# Fitting a minibinder to the surface of CheW

The bacterial chemotaxis protein CheW posed a mixed chemical problem. At this site, nonpolar side chains lay among polar and charged ones, spread over strands, loops and a helix. A partner for such a surface had to shield hydrocarbon from water without burying polar groups unpaired.

Target sequence: MSEKRKTGTAGDRISVIEINTLWFGIDILKSREVIPLPRITPVPNTPEFVLGVFNLRGDIFTLLDISTILDMKAKQIQNSDMVILLDNNNTSLGILADRILGVRFIDNTRLKPSRGVVSQKMAEFVAGVLTEKNSEIYLLDIDRLFASAALRADNY

Starting minibinder, 89 residues: MRRKKRKKFSSFSNQFNLLKIFFKFAAKNGGGHPKEVYEEMKELLETLKEARKSPEKGDDEKKKERYEFVSELIEVLEEEIEEIKKKMR

Predicted starting complex, target first:
Amino acid sequence: MSEKRKTGTAGDRISVIEINTLWFGIDILKSREVIPLPRITPVPNTPEFVLGVFNLRGDIFTLLDISTILDMKAKQIQNSDMVILLDNNNTSLGILADRILGVRFIDNTRLKPSRGVVSQKMAEFVAGVLTEKNSEIYLLDIDRLFASAALRADNY
Amino acid sequence: MRRKKRKKFSSFSNQFNLLKIFFKFAAKNGGGHPKEVYEEMKELLETLKEARKSPEKGDDEKKKERYEFVSELIEVLEEEIEEIKKKMR
Repeated sequence: MSEKRKTGTAGDRISVIEINTLWFGIDILKSREVIPLPRITPVPNTPEFVLGVFNLRGDIFTLLDISTILDMKAKQIQNSDMVILLDNNNTSLGILADRILGVRFIDNTRLKPSRGVVSQKMAEFVAGVLTEKNSEIYLLDIDRLFASAALRADNY
Repeated sequence: MRRKKRKKFSSFSNQFNLLKIFFKFAAKNGGGHPKEVYEEMKELLETLKEARKSPEKGDDEKKKERYEFVSELIEVLEEEIEEIKKKMR
């Protein structure tokens, strides 16, 4: 029968990306695919976090730099950058990343709260922190992040 | 009682409205760079036209929705390009 409604454990896997030397996790169920940075068409007079749009197989995607939403320095676009495409309620959005580090299983016994570990502004969008060897992975709350981006764009 | 699907944030409808607003805003309130805005809008128009021509997978409803979405953006963008051309004279 249909198993989609019974996959509540799918949040145990994340895609790990790197932005400005920090590692972020995105629920695998909210990610669609990863592509090399495509040619980006700027959209005039959009907020700085809106890098532009691109055509992928007939779909128009909006490319975001989420760095400033996460209280980080705005990322400079580099030819080696990657884009993670999101599959969230028919959303045609992508996030710019320095690197894609692959998929990880989450060990919930090692998950720590984000409060006191990251800035207060970043903590609003970080559901938890996972320590892996010499690095911390900040688990993104994608729904909250997109709600904030939408409000910022609407208010611009 | 027929419940229309109220989309969450970042739906096609929301993305469509945001881009449409940006295109109109850019043409009327672009900074002191009308020629640069015009060239960027022309490039964007090419991107949209190429997207509309691309063959797509999916059911008929999604194909139609995508085509209508891109077509409306093209119409808005073409109108705003004409407006910015008037400012370049």

All structures and outcomes here came from computational predictions assessed at the interface, and none was measured. Each candidate carried changes to the binder and was compared with the baseline, the best design up to that point.

## Binder helices 2 and 3

The predicted effect of F23->Y and L44->F on binding was detrimental. The changes added a hydroxyl in helix 2 and an aromatic ring in helix 3. Neither this candidate nor the starting design could be placed reliably on CheW, so contacts offered no explanation. The start remained the baseline.

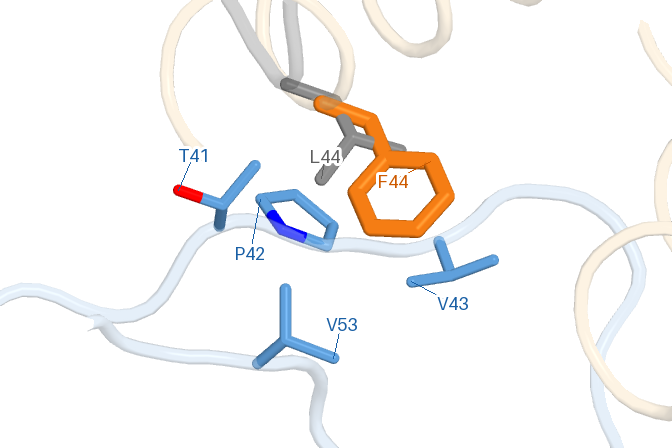
Binder L44->F, with the old side chain gray, the new one orange, and target T41, P42, V43 and V53 blue. The close-ups each come from a single predicted structure, whose polar contacts are dashed; some don't hold up in repeat predictions, and the text doesn't count them.

As for F22->L, A26->Q and E40->V, the candidate was predicted to bind about as well as the baseline. It lost a ring in helix 2, gained an amide in the following loop and shed a charge in helix 3. Its position on the target remained uncertain, and the changes were dropped.

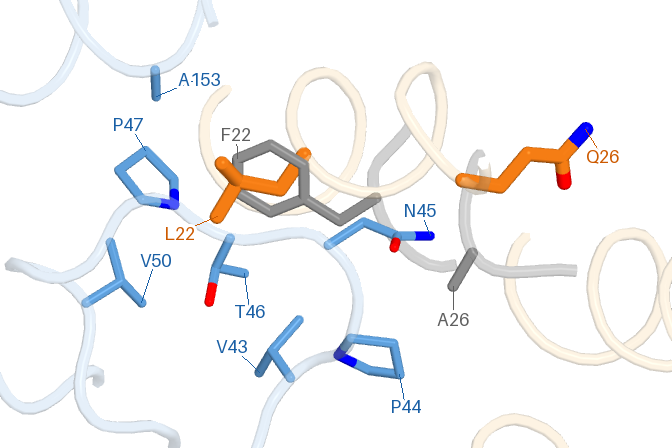
Binder F22->L and A26->Q with target V43 to P47, V50 and A153.

## From the end of binder helix 3 to helix 4

With P55->A and G58->R, predicted binding went up sharply. The binder now had a well-defined position. Its loop residue R58 formed a salt bridge with target D59, lay against target R57 despite their like charges, and hydrogen-bonded to that residue's backbone. Binder A55 only grazed target G58, although removing a proline may have steadied helix 3. Neither change was tested alone, and both entered the baseline.

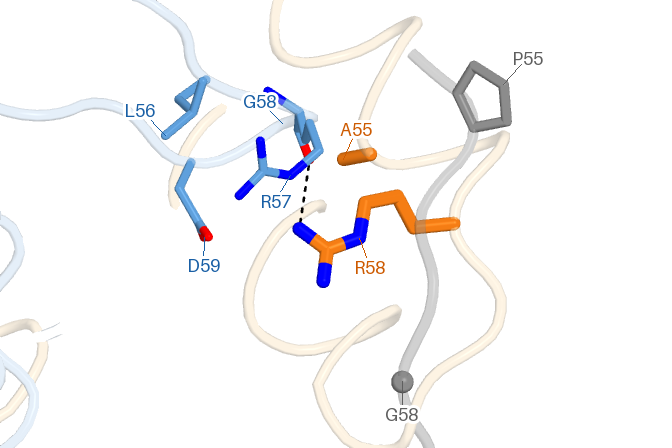
Binder G58->R and P55->A, with the two designs superimposed, beside target L56 to D59.

Once A51->N and R58->S were in the sequence, expected affinity was far lower. Binder A51, in helix 3, had rested against target N55 and I60, while binder R58 had engaged target R57 and D59. No reliable arrangement survived, perhaps because of crowding by the asparagine, the short reach of serine, or both. The baseline stood.

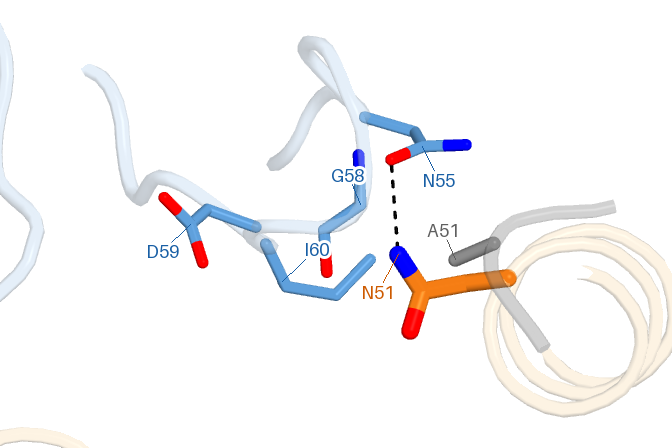
Binder A51->N with target N55, G58, D59 and I60.

Grafting R58->S and R66->P onto the baseline greatly loosened its modelled grip. Both arginines had formed salt bridges with target D59. Binder S58 made no lasting contact, and P66 merely brushed target G58 and D59, possibly also distorting helix 4. Binder S54 lost its packing against target R57. Binder K63 picked up a salt bridge to target D59 and a hydrogen bond to the target R57 backbone, but this evidently did not compensate, and the candidate was set aside.

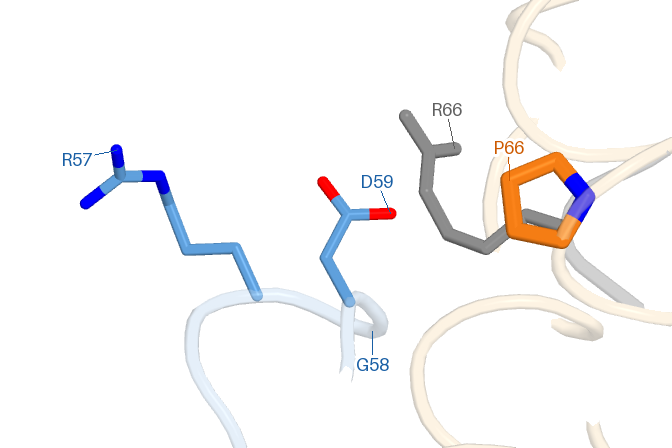
Binder R66->P with target R57, G58 and D59.

## Along target T41 to P47 and the nearby strands

The computed effect of Q15->W and M41->L on binding was unfavorable. Binder Q15, in a loop, had hydrogen-bonded to the backbone of target I60; tryptophan instead lay against target T62, L64, L93 and A149. In helix 3, binder L41 met target P44 more fully than methionine had. Binder F12 and L18 gained contact with target N90 and D154, respectively, while binder F22 and V37 lost their packing against target V43 and P44. The new packing apparently did not repay what it displaced, and neither change was kept.

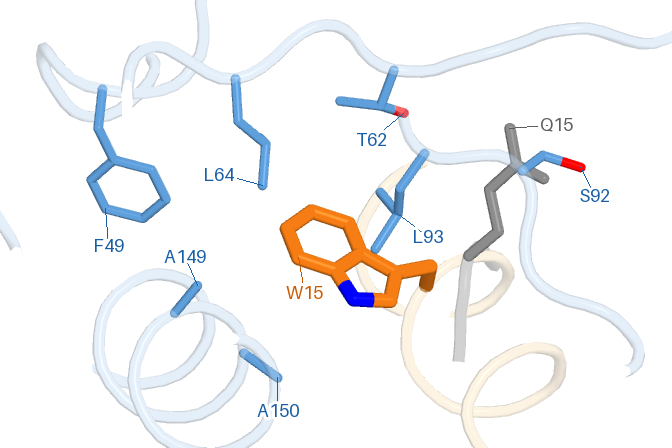
Binder Q15->W with target residues including T62, L64, L93 and A149.

Regarding F25->L, L44->R and S54->A, the candidate was predicted to bind far more loosely. Binder F25, in a loop, had leaned on target Y156. Along helix 3, L44 had covered target T41 and V43, and S54 had touched target R57. The complex became uncertain and the changes were discarded. Placing a charge against valine was one plausible cause.

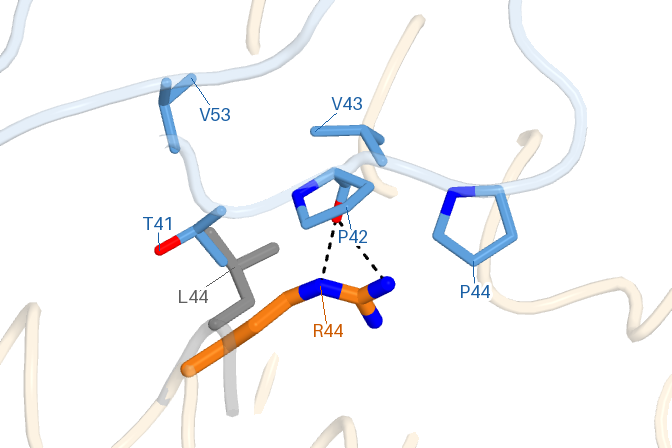
Binder L44->R with target T41 to P44 and V53.

With F22->A, E40->A and R66->E, modelled binding fell steeply. The ring of binder F22 had spanned target V43, T46, P47, V50 and A153, a patch much too broad for a methyl group. Binder E40 had rested on target P44, and the charge reversal at binder position 66 probably repelled target D59. The candidate had no dependable placement, so the baseline was retained.

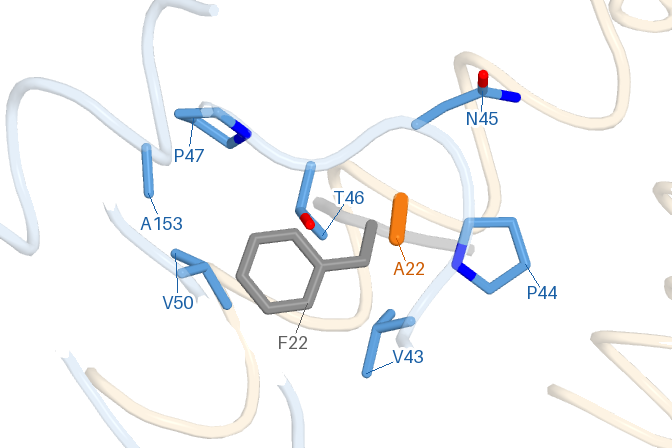
Binder F22->A with target V43 to P47, V50 and A153.

Once E40->R, L44->Y and R66->V were introduced, predicted affinity was much lower. Valine could not reproduce the salt bridge to target D59, and the larger arginine and tyrosine may have fitted poorly where their predecessors had met target T41, V43 and P44. No trustworthy complex was available to separate these possibilities, and nothing was carried forward.

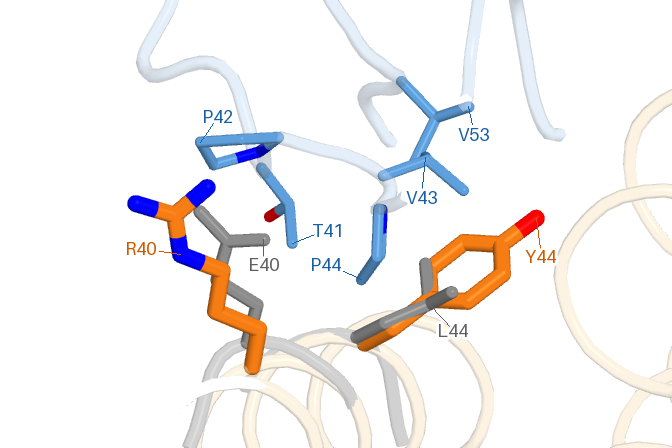
Binder L44->Y and E40->R with target T41 to P44 and V53.

## Binder loops and their neighboring helices

Adding V37->M and R58->Q to the baseline left its predicted grip about the same. Binder position 37, in helix 3, touched target P44 with either side chain. Binder Q58 still lay against target R57, but lacked the backbone hydrogen bond and the salt bridge to target D59. Relief of repulsion between the arginines, or a contribution from methionine, may have offset those losses. The baseline kept V37 and R58.

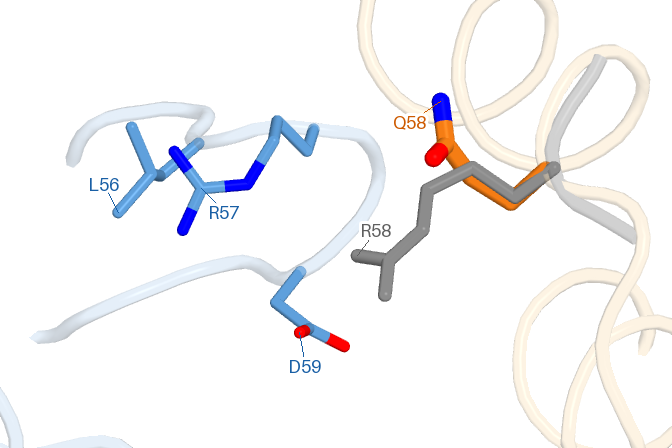
Binder R58->Q with target L56, R57 and D59.

The modelled effect of G31->N and A51->L on binding was strongly detrimental. Binder G31, in a loop, had only skimmed target N45, whereas binder A51 had sat against target N55 and I60. Leucine may have been too bulky there, or the loop may have needed glycine's flexibility. The candidate found no convincing position and was dropped.

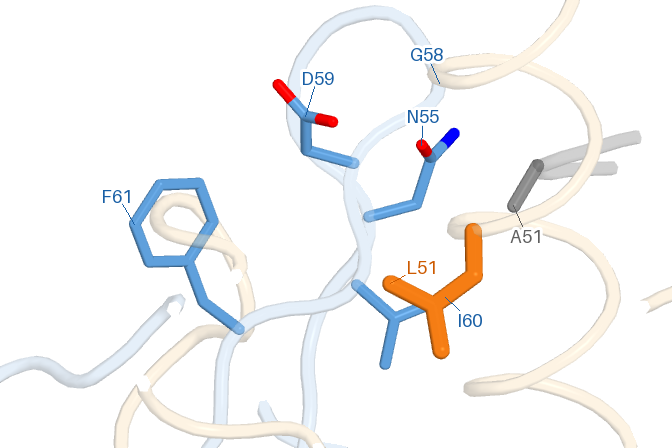
Binder A51->L, with the two designs superimposed, beside target N55 and G58 to F61.

As for S13->P, N14->G and N29->K, all in loops, the candidate was predicted to bind more tightly. Binder N29 had made no persistent contact, but lysine reached target Y156, lying against it and hydrogen-bonding to its backbone. Binder position 13 still had no steady partner, position 14 lost a faint contact with target T91, and binder R66 stopped packing against target G58. Lysine's reach was the most visible explanation, though proline and glycine could have reshaped their loop. All three changes joined the baseline.

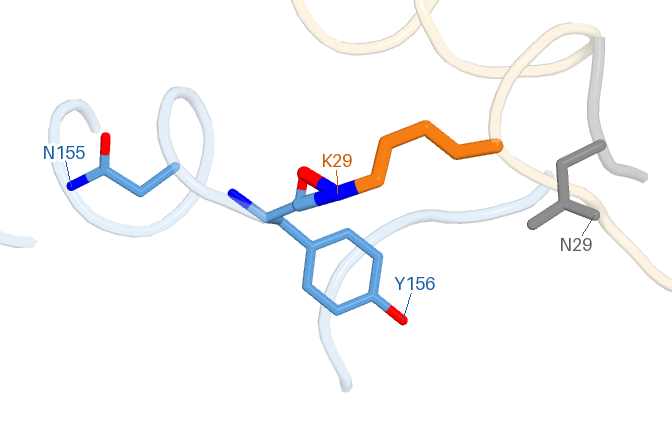
Binder N29->K with target N155 and Y156.

## Binder helix 3 opposite target T41 and N55 to I60

With I21->V and A51->E, computed binding dropped sharply. Binder I21, in helix 2, had touched target D154, and valine offered less reach. Glutamate brought both bulk and charge to the spot where alanine had met target N55 and I60, probably a costly place to bury a carboxylate. The binder's placement became unclear, and the baseline stood.

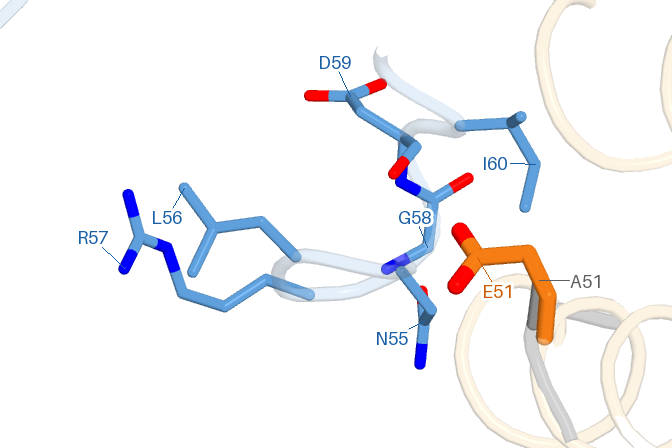
Binder A51->E, with the two designs superimposed, beside target N55 to I60.

Once F23->I, T47->Y and S54->A were in place, expected affinity was far lower. Binder F23 had no regular target partner, but binder T47 and S54 had hydrogen-bonded to target T41 and N55, respectively. Alanine lacked a hydroxyl and tyrosine carried its own much farther out, so both bonds were plausibly lost. The complex was too uncertain to confirm this, and the changes were rejected.

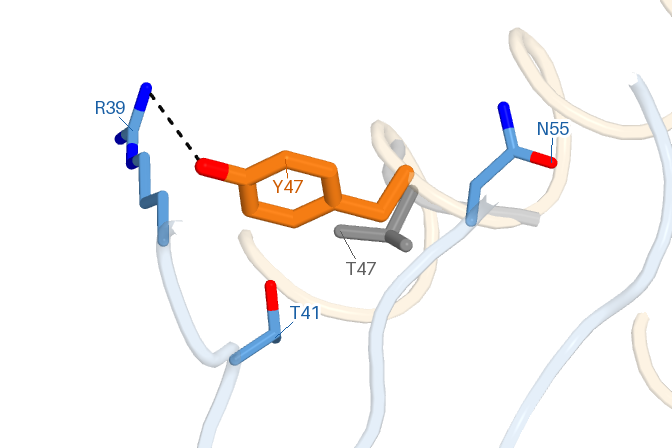
Binder T47->Y with target R39, T41 and N55.

Grafting S11->I and A55->Y onto the baseline greatly weakened its predicted hold. Binder S11, in helix 1, and A55 had made only glancing contact with target N90 and G58, respectively, which did little to explain why a defined complex disappeared. Tyrosine may have crowded the target loop. Neither change was kept.

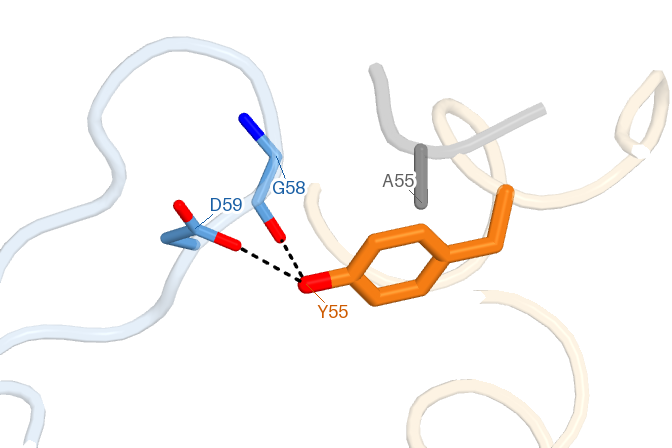
Binder A55->Y with target G58 and D59.

The predicted effect of A26->K and S54->D on binding was favorable. Binder A26 had rested on target P44 and made a backbone hydrogen bond with target N45, whereas lysine only grazed N45. Binder D54 preserved serine's hydrogen bond to target N55 and its contact with target R57. The contacts alone did not explain the gain, though a negative charge near that arginine may have helped. Both changes were kept.

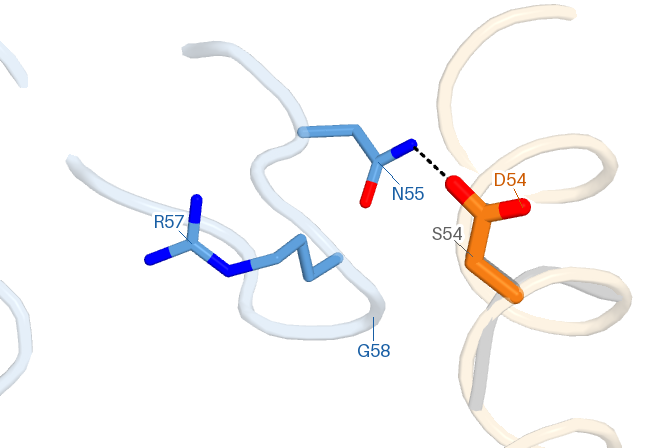
Binder S54->D with target N55, R57 and G58.

## The whole interface

That candidate was the best overall, with a confidently modelled interface and far better predicted binding than the start. It carried S13->P, N14->G, A26->K, N29->K, S54->D, P55->A and G58->R.

Final sequence: MRRKKRKKFSSFPGQFNLLKIFFKFKAKKGGGHPKEVYEEMKELLETLKEARKDAEKRDDEKKKERYEFVSELIEVLEEEIEEIKKKMR

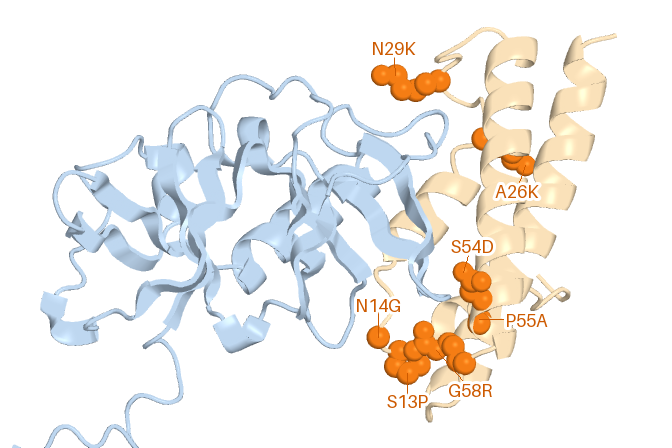
The final complex, with CheW pale blue, the binder pale orange and side chains differing from the start as orange spheres.

The predictions favored a nonpolar center. Binder F22 covered target V43, T46, P47 and V50; binder L19 met target V53 and I60; binder L44 met target T41 and V43; and binder L48 and the small A51 lay against target I60. Binder F16 and I21 extended the contact onto the target helix, while binder V37 and E40 rested on target P44.

Around that center, the models favored matched polar groups: binder T47 and D54 hydrogen-bonding to target T41 and N55, and binder R58 and R66 pairing with target D59. Glutamine was tolerated at binder position 58 in one combination, and lysine at 29 accompanied a gain, although its contact with target Y156 was not among the final ones.

The predictions disfavored candidates that enlarged binder A51, A55 or T47, put an aromatic or charged residue at 44, removed the arginine at 66, or cut back position 58 to serine or positions 22 or 54 to alanine. Each of those changes came with others, so the lesson for any single position remained an inference.